Editing a minibinder against a Spirosoma DUF4347 protein

The target was a DUF4347 domain-containing protein from Spirosoma, possibly a single domain of it.

Target sequence: MESVSIHLFDGIDKNFAKLYNLDDGRKVNYMTTYKNLIPFGMPAGDVVRWIKQQIGSNKIHILRIVAHGDSGAFFLGKVYNVDNIYEWWTLRGCFDSAARVELHSCAIASETALHTNMLQPGATIKRGRYSGNTEGNGVKFMRYLASAVNAKVIAPIDDHLVGSNKWSLYSAAMSNSVTVYPNGTIETQALNPMVAD

Starting binder, 80 residues: MSKIEKVVESFKKFKNVLAVYLLPAFKDRDDPGGLYSRVFVAYIDADDGEQKLAILKVRVDEENPEAVRALKARLEKWDE

The predicted pose of the binder on its target:
Amino acid sequence: MESVSIHLFDGIDKNFAKLYNLDDGRKVNYMTTYKNLIPFGMPAGDVVRWIKQQIGSNKIHILRIVAHGDSGAFFLGKVYNVDNIYEWWTLRGCFDSAARVELHSCAIASETALHTNMLQPGATIKRGRYSGNTEGNGVKFMRYLASAVNAKVIAPIDDHLVGSNKWSLYSAAMSNSVTVYPNGTIETQALNPMVAD
Amino acid sequence: MSKIEKVVESFKKFKNVLAVYLLPAFKDRDDPGGLYSRVFVAYIDADDGEQKLAILKVRVDEENPEAVRALKARLEKWDE
């Protein structure tokens, strides 16, 4: 039994498809990595089944998701939020004791939604807000996900840049992150390096 | 049919819209008197033929705000 990594990229964005193609799994610690480009419309059950098929009897150490998002929601083939994230429940027991879910999606942990108009030109990274409110839209979602899969969840408060080259993805650093544990503990970190281990 | 439901249905009428997702309503700090929802619209962009995702923050009591009009204008290019 070994620990493995799972990298999921939402296929609706061609830039994420490029990152998927460049991703060689960052084998710094020689951890086997399985990756998938999730097509539009894929049900949660199919995502979960694919994950289980790859890992077999092994345990997930890192589940890395690269997807568009806003406060309390991400789009990975379809929208996930507090109402439907329970669909991932069958991943309970698939994570090792130190495992993490990384949400490389803008503003997940923010109490406020950052995107008011998708058509506005946006060169500026928008800042989110987290004031310690555990019932805020973003952290509430993260608690549901952490509870559903029984693994800690890490996500950014602000817009999160996922670069077009593999070094940005491989650094995996996340500015202004929140970590939510299955037991309800919450931590913040101004810079989370999230070094592949 | 509520105004936000009309917005959702109006997006579904476009041939190049793949899906529309209405998220639960929330109160927004930037307008504390207002109740908002987020609407995710997956569509095929007329400019490059590629799948795209739009994320809108829409006041639930507002049927035709700027963001909705702007996205509809983009969606209408599919028929040009």

The site consisted mostly of loops. It offered nonpolar side chains (I12, F40, F75, V79, M118), the small residues G69 and A73, and charged groups including K14, E111 and R129. All structures and binding effects described here were computed, not measured. Each mutant was made from, and compared with, the best design so far, called the working design. Edits always refer to binder residues.

Mutant 1. A42M and L53V altered neighboring strands, where A42 rested against target F40 and L53 against target I12, H68 and F75. The pair was predicted to weaken binding greatly and was dropped. No reliable complex emerged. Methionine may have crowded a tight spot, or valine may have fallen short of leucine's partners.

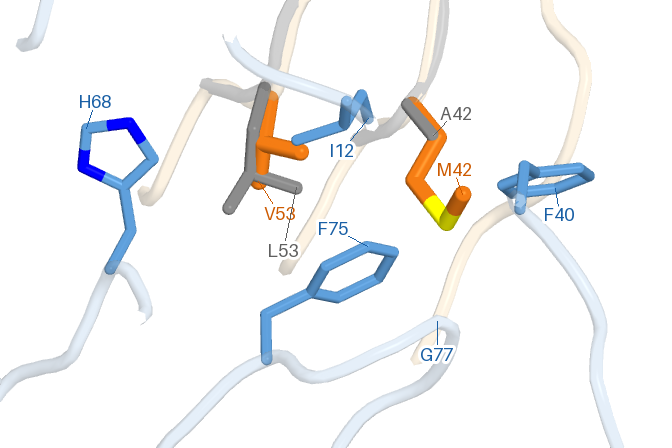
L53V and A42M, overlaid on the earlier pose near target I12, F40, H68 and F75, with old side chains gray, new ones orange and target residues blue. Each close-up shows one of several predicted models, with close polar atoms joined by dashes; the text counts only contacts that most of the models share.

Mutant 2. Y21L replaced a first-strand tyrosine lying against target F75, K78 and V79, while P24N replaced a loop proline that grazed target N81 and D83. This mutant was far inferior by the score, and its placement was uncertain. Losing either the broad aromatic ring or proline's rigidity could have been responsible.

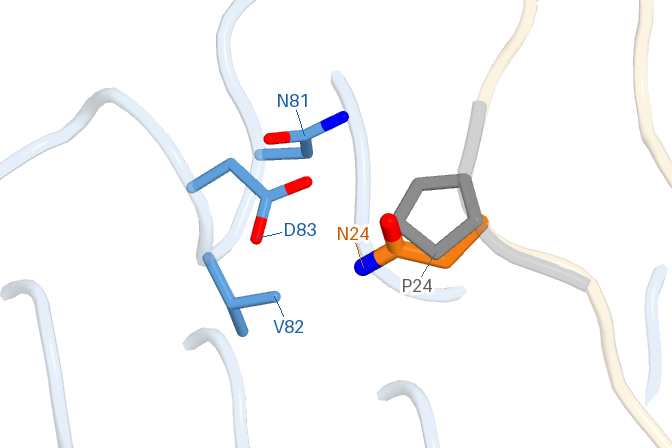
P24N, overlaid on the earlier pose beside target N81, V82 and D83.

Mutant 3. F40A removed a second-strand ring that contacted target F75 and V79, and A70G trimmed a second-helix residue that brushed target L119. A much weaker binder was expected, with no dependable docking. Alanine probably left a nonpolar gap, though glycine could also have loosened the helix.

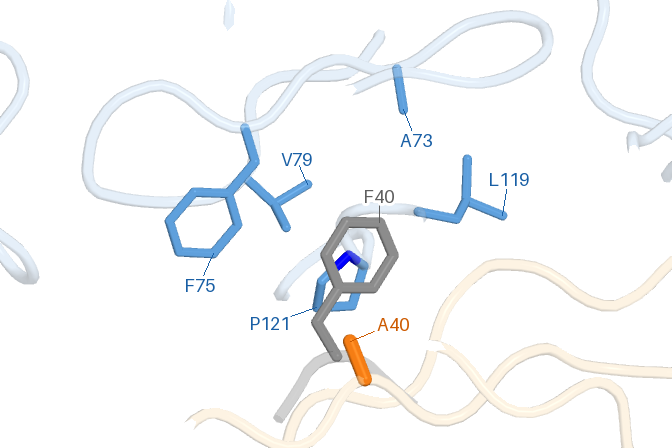
F40A with target A73, F75 and V79.

Mutant 4. A54V and K57R both lay on the third strand, where A54 touched target M118 and K57 touched target T116. The score was essentially unchanged, so neither was kept. V54 only skimmed target N117, and R57 settled against target A113. Arginine preserved a long, positive side chain, which may explain the tolerance.

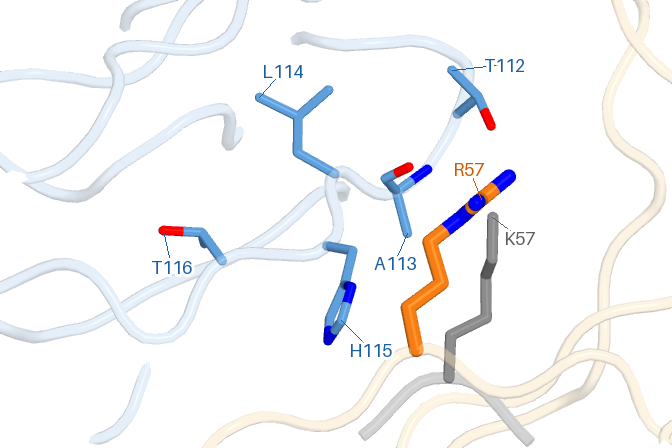
K57R beside target T112 through T116.

Mutant 5. Q51P changed a third-strand glutamine that made only glancing contact with target G11, I12 and F40. Predicted binding stayed about level, and the edit was left behind. Proline leaned on target I12, a nonpolar gain perhaps offset by its poor fit in a strand.

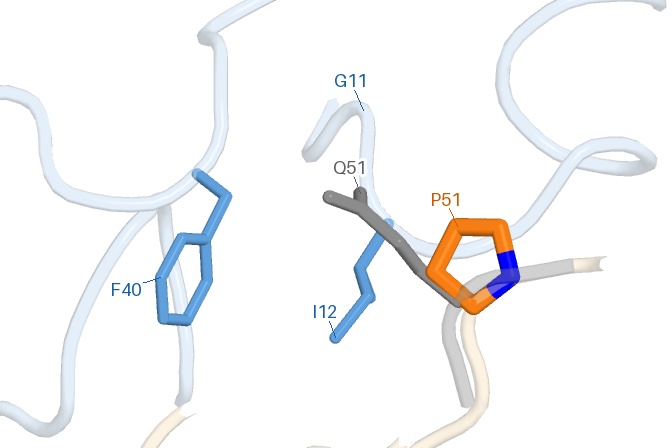
Q51P near target G11, I12 and F40.

Mutant 6. Q51Y put a ring at that same lightly engaged position, and K57R again replaced the lysine beside target T116. Together they were predicted to weaken binding sharply. The complex could not be placed with confidence. Since K57R had been tolerated in mutant 4, suspicion fell on the tyrosine, which may have been too bulky.

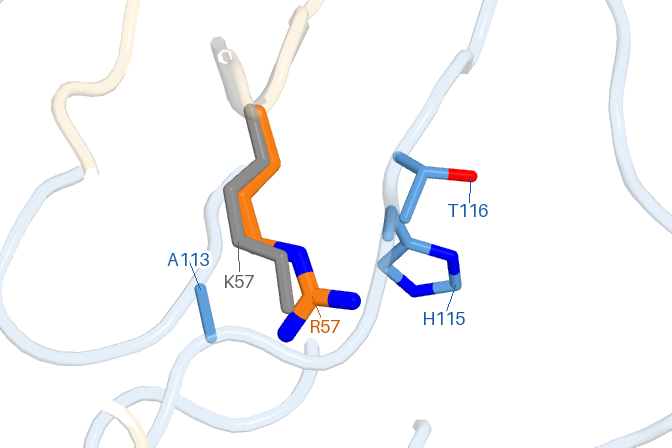
K57R with target A113, H115 and T116.

Mutant 7. I55F enlarged a third-strand residue lightly touching target G69, D70, H115 and M118, while K57L removed the charge next to target T116. The result was markedly inferior by the score, with no trustworthy binding geometry. The ring may not have fitted between the target loops, or leucine may have lacked lysine's reach and polar tip.

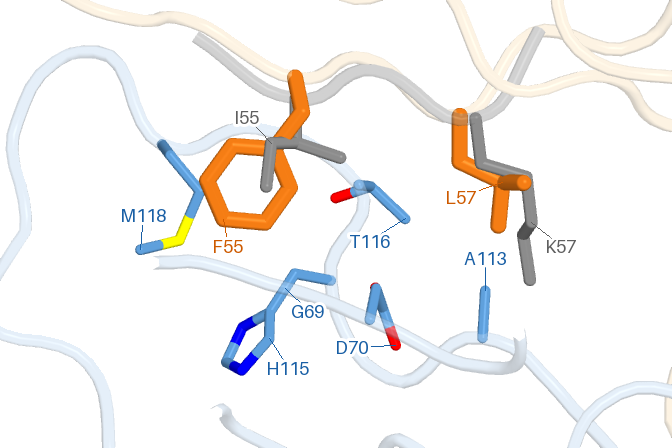
I55F and K57L among target G69, D70, H115, T116 and M118.

Mutant 8. Q51M again replaced the glutamine at the edge of target G11, I12 and F40. This single edit was predicted to strengthen binding, and the mutant became the working design. M51 nestled against target I12 and F40, while binder K57 gained hydrogen bonds to the backbone of target A113 and H115. A flexible nonpolar chain apparently suited this patch better than a polar amide or a rigid ring.

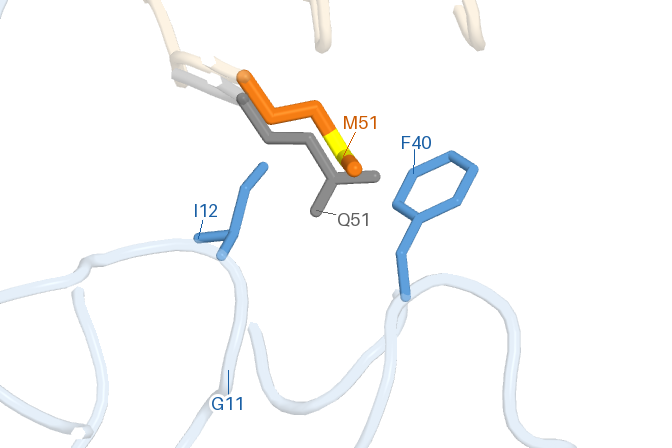
Q51M near target G11, I12 and F40.

Mutant 9. F40W enlarged the ring against target F75 and V79, and E50D shortened a third-strand residue salt-bridged to target K14. The mutant was expected to be a stronger binder, and both edits were carried forward. W40 retained the old contacts and also reached target G69, A73 and F74. D50 kept the salt bridge, although binder K57 lost its backbone bond to target H115. Tryptophan's wider nonpolar surface was the likelier cause, but neither edit was tested alone.

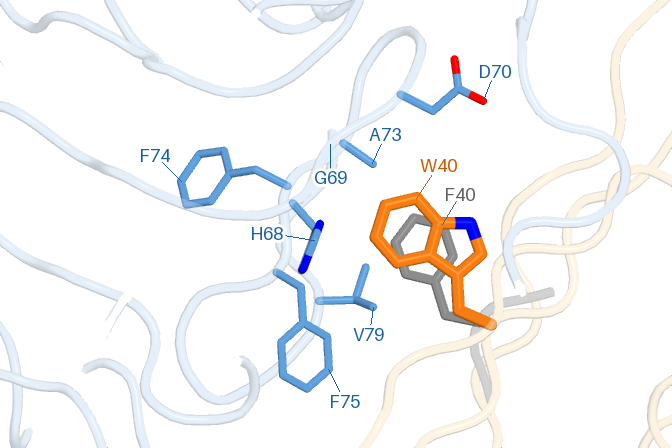
F40W among target G69, A73, F74, F75 and V79.

Mutant 10. R29Y replaced a loop arginine that formed a salt bridge with target E111 but also lay against the like-charged target R129. The score hardly moved, and arginine stayed. Tyrosine made only faint contact with either residue, so losing an attraction and a repulsion may have roughly balanced out.

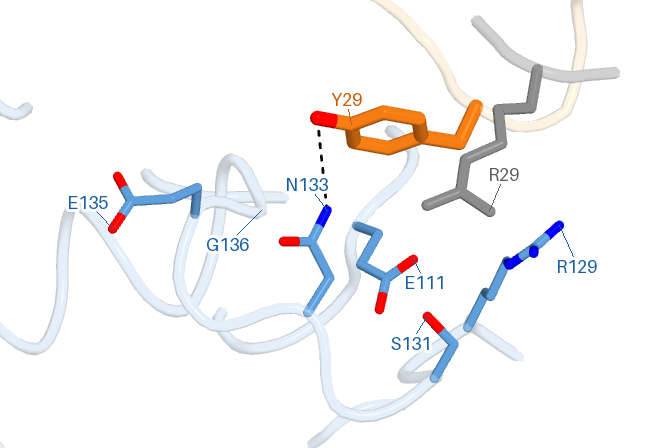
R29Y near target E111, R129 and S131.

Mutant 11. K52T and L53F changed adjacent third-strand residues: K52 brushed target I12, and L53 sat against target H68 and F75. Binding was predicted to weaken substantially, so both were discarded. T52 still grazed I12, but F53 held only H68. Binder M51 gained contact with target I12, while F26 lost target A113 and I55 lost its packing and backbone bond with target M118. The larger ring may have pushed the strand out of position.

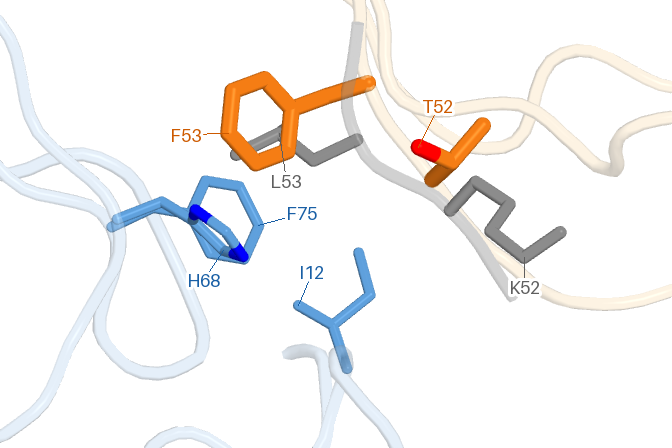
L53F and K52T with target I12, H68 and F75.

Mutant 12. P24F replaced the loop proline near target N81 and D83, and L56F replaced a third-strand leucine resting on target N117. This pair was expected to give a far weaker binder and was set aside. The new rings merely skimmed target N137 and T116, respectively. Binder L53 gained target I12, but Y21, I55 and K57 lost contacts with target K78, M118 and T116. The added bulk seemed to shift the binder without finding a pocket.

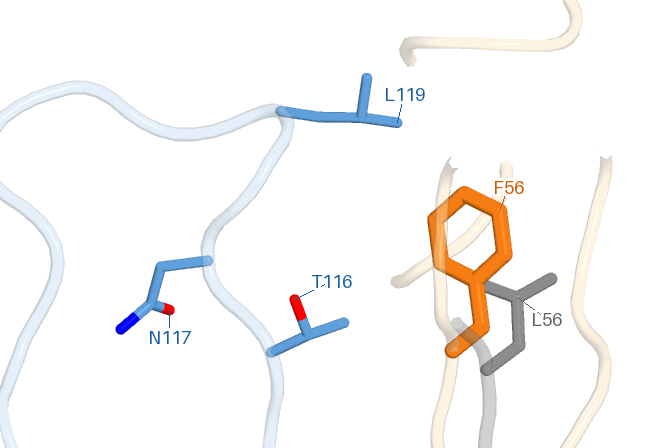
L56F beside target T116, N117 and L119.

Mutant 13. F11L changed a first-helix residue with no lasting target contact, and R38Q changed a second-strand arginine hydrogen-bonded to the backbone of target S71. The mutant was superior by the score and became the working design. Q38 kept that bond and added contact with target A113, while L11 remained off the interface. Binder L23 gained target A73 and P24 gained target N81 and V82, although A19 lost target F40 and I55 lost target M118. The shorter, neutral glutamine may have allowed closer seating, but F11L could have contributed through the fold.

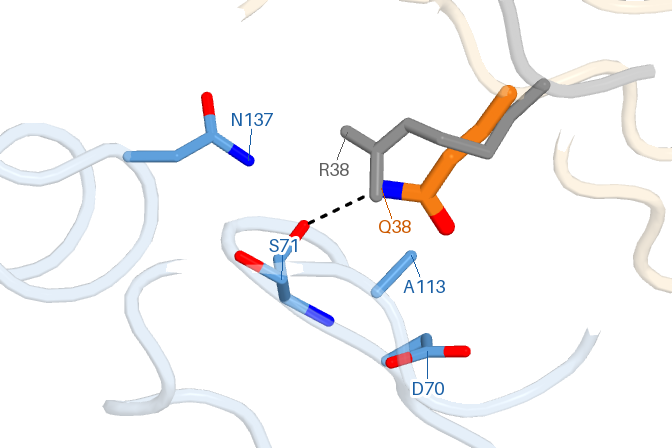
R38Q with target D70, S71, A113 and N137.

Mutant 14. R29P removed the arginine then paired with target E111 and hydrogen-bonded to target S131, while Q38R replaced the glutamine touching target S71 and A113. The combination was predicted to weaken binding and was not kept. P29 lay against target E111 and R129 without those polar bonds, and R38 held S71 but not A113. Binder A19 regained target F40, while L23, P24 and F26 lost target A73, V82 and T112. This partial reversal of mutant 13 suggested that glutamine helped seat the binder, though proline could also have distorted its loop.

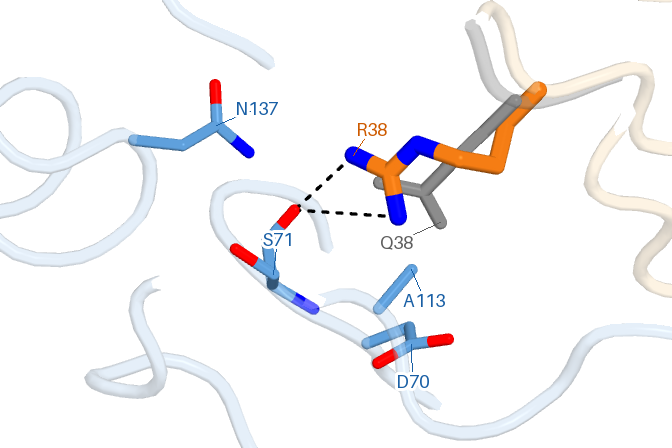
Q38R with target D70, S71, A113 and N137.

Mutant 15. Q38E put a negative charge on the residue touching target S71 and A113, and R74A truncated a second-helix arginine lying against target M118. The score rated this mutant greatly inferior, and no convincing complex was found. Glutamate cannot ordinarily donate a hydrogen bond as glutamine and arginine can, and target D70 may have repelled it. Losing the contact with M118 was another possible cause.

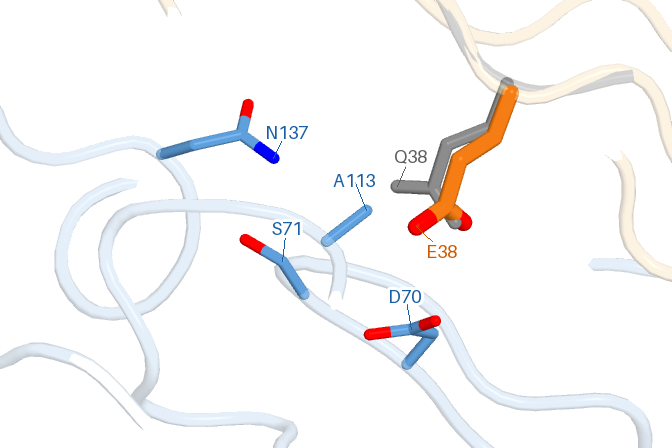
Q38E, overlaid on the earlier pose near target D70, S71, A113 and N137.

The best design overall was mutant 13, carrying F11L, R38Q, F40W, E50D and Q51M. It had a confidently modelled interface and was expected to be a much stronger binder than the starting design.

Final sequence: MSKIEKVVESLKKFKNVLAVYLLPAFKDRDDPGGLYSQVWVAYIDADDGDMKLAILKVRVDEENPEAVRALKARLEKWDE

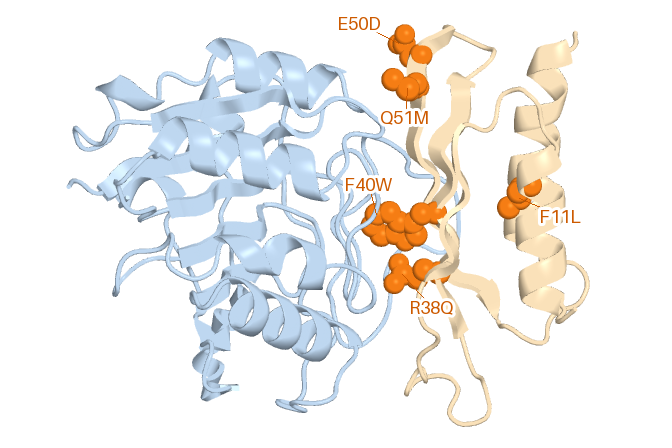
The final complex, with the target pale blue, the binder pale orange and side chains that differ from the start as orange spheres.

For this target, the predictions favored a nonpolar center supplied by the binder's strands. That meant a large aromatic at 40 against target G69, A73, F74, F75 and V79, with Y21 alongside. It also meant a flexible methionine at 51 against target I12 and F40, and leucine at 53 against target H68 and F75. Around this center, they favored an acidic residue at 50 for target K14, a neutral hydrogen-bond donor at 38 for the target S71 backbone, and a long basic residue at 57 by the target's T112 to T116 loop. Binder R29 and D30 paired with target E111 and R129, though position 29 also accepted tyrosine.

The predictions disfavored mutants with new aromatic rings along the third strand (51, 53, 55 or 56), smaller side chains at 21, 40 or 53, or a negative charge at 38. Each of those edits came with a second one, so these cautions were inferences from pairs.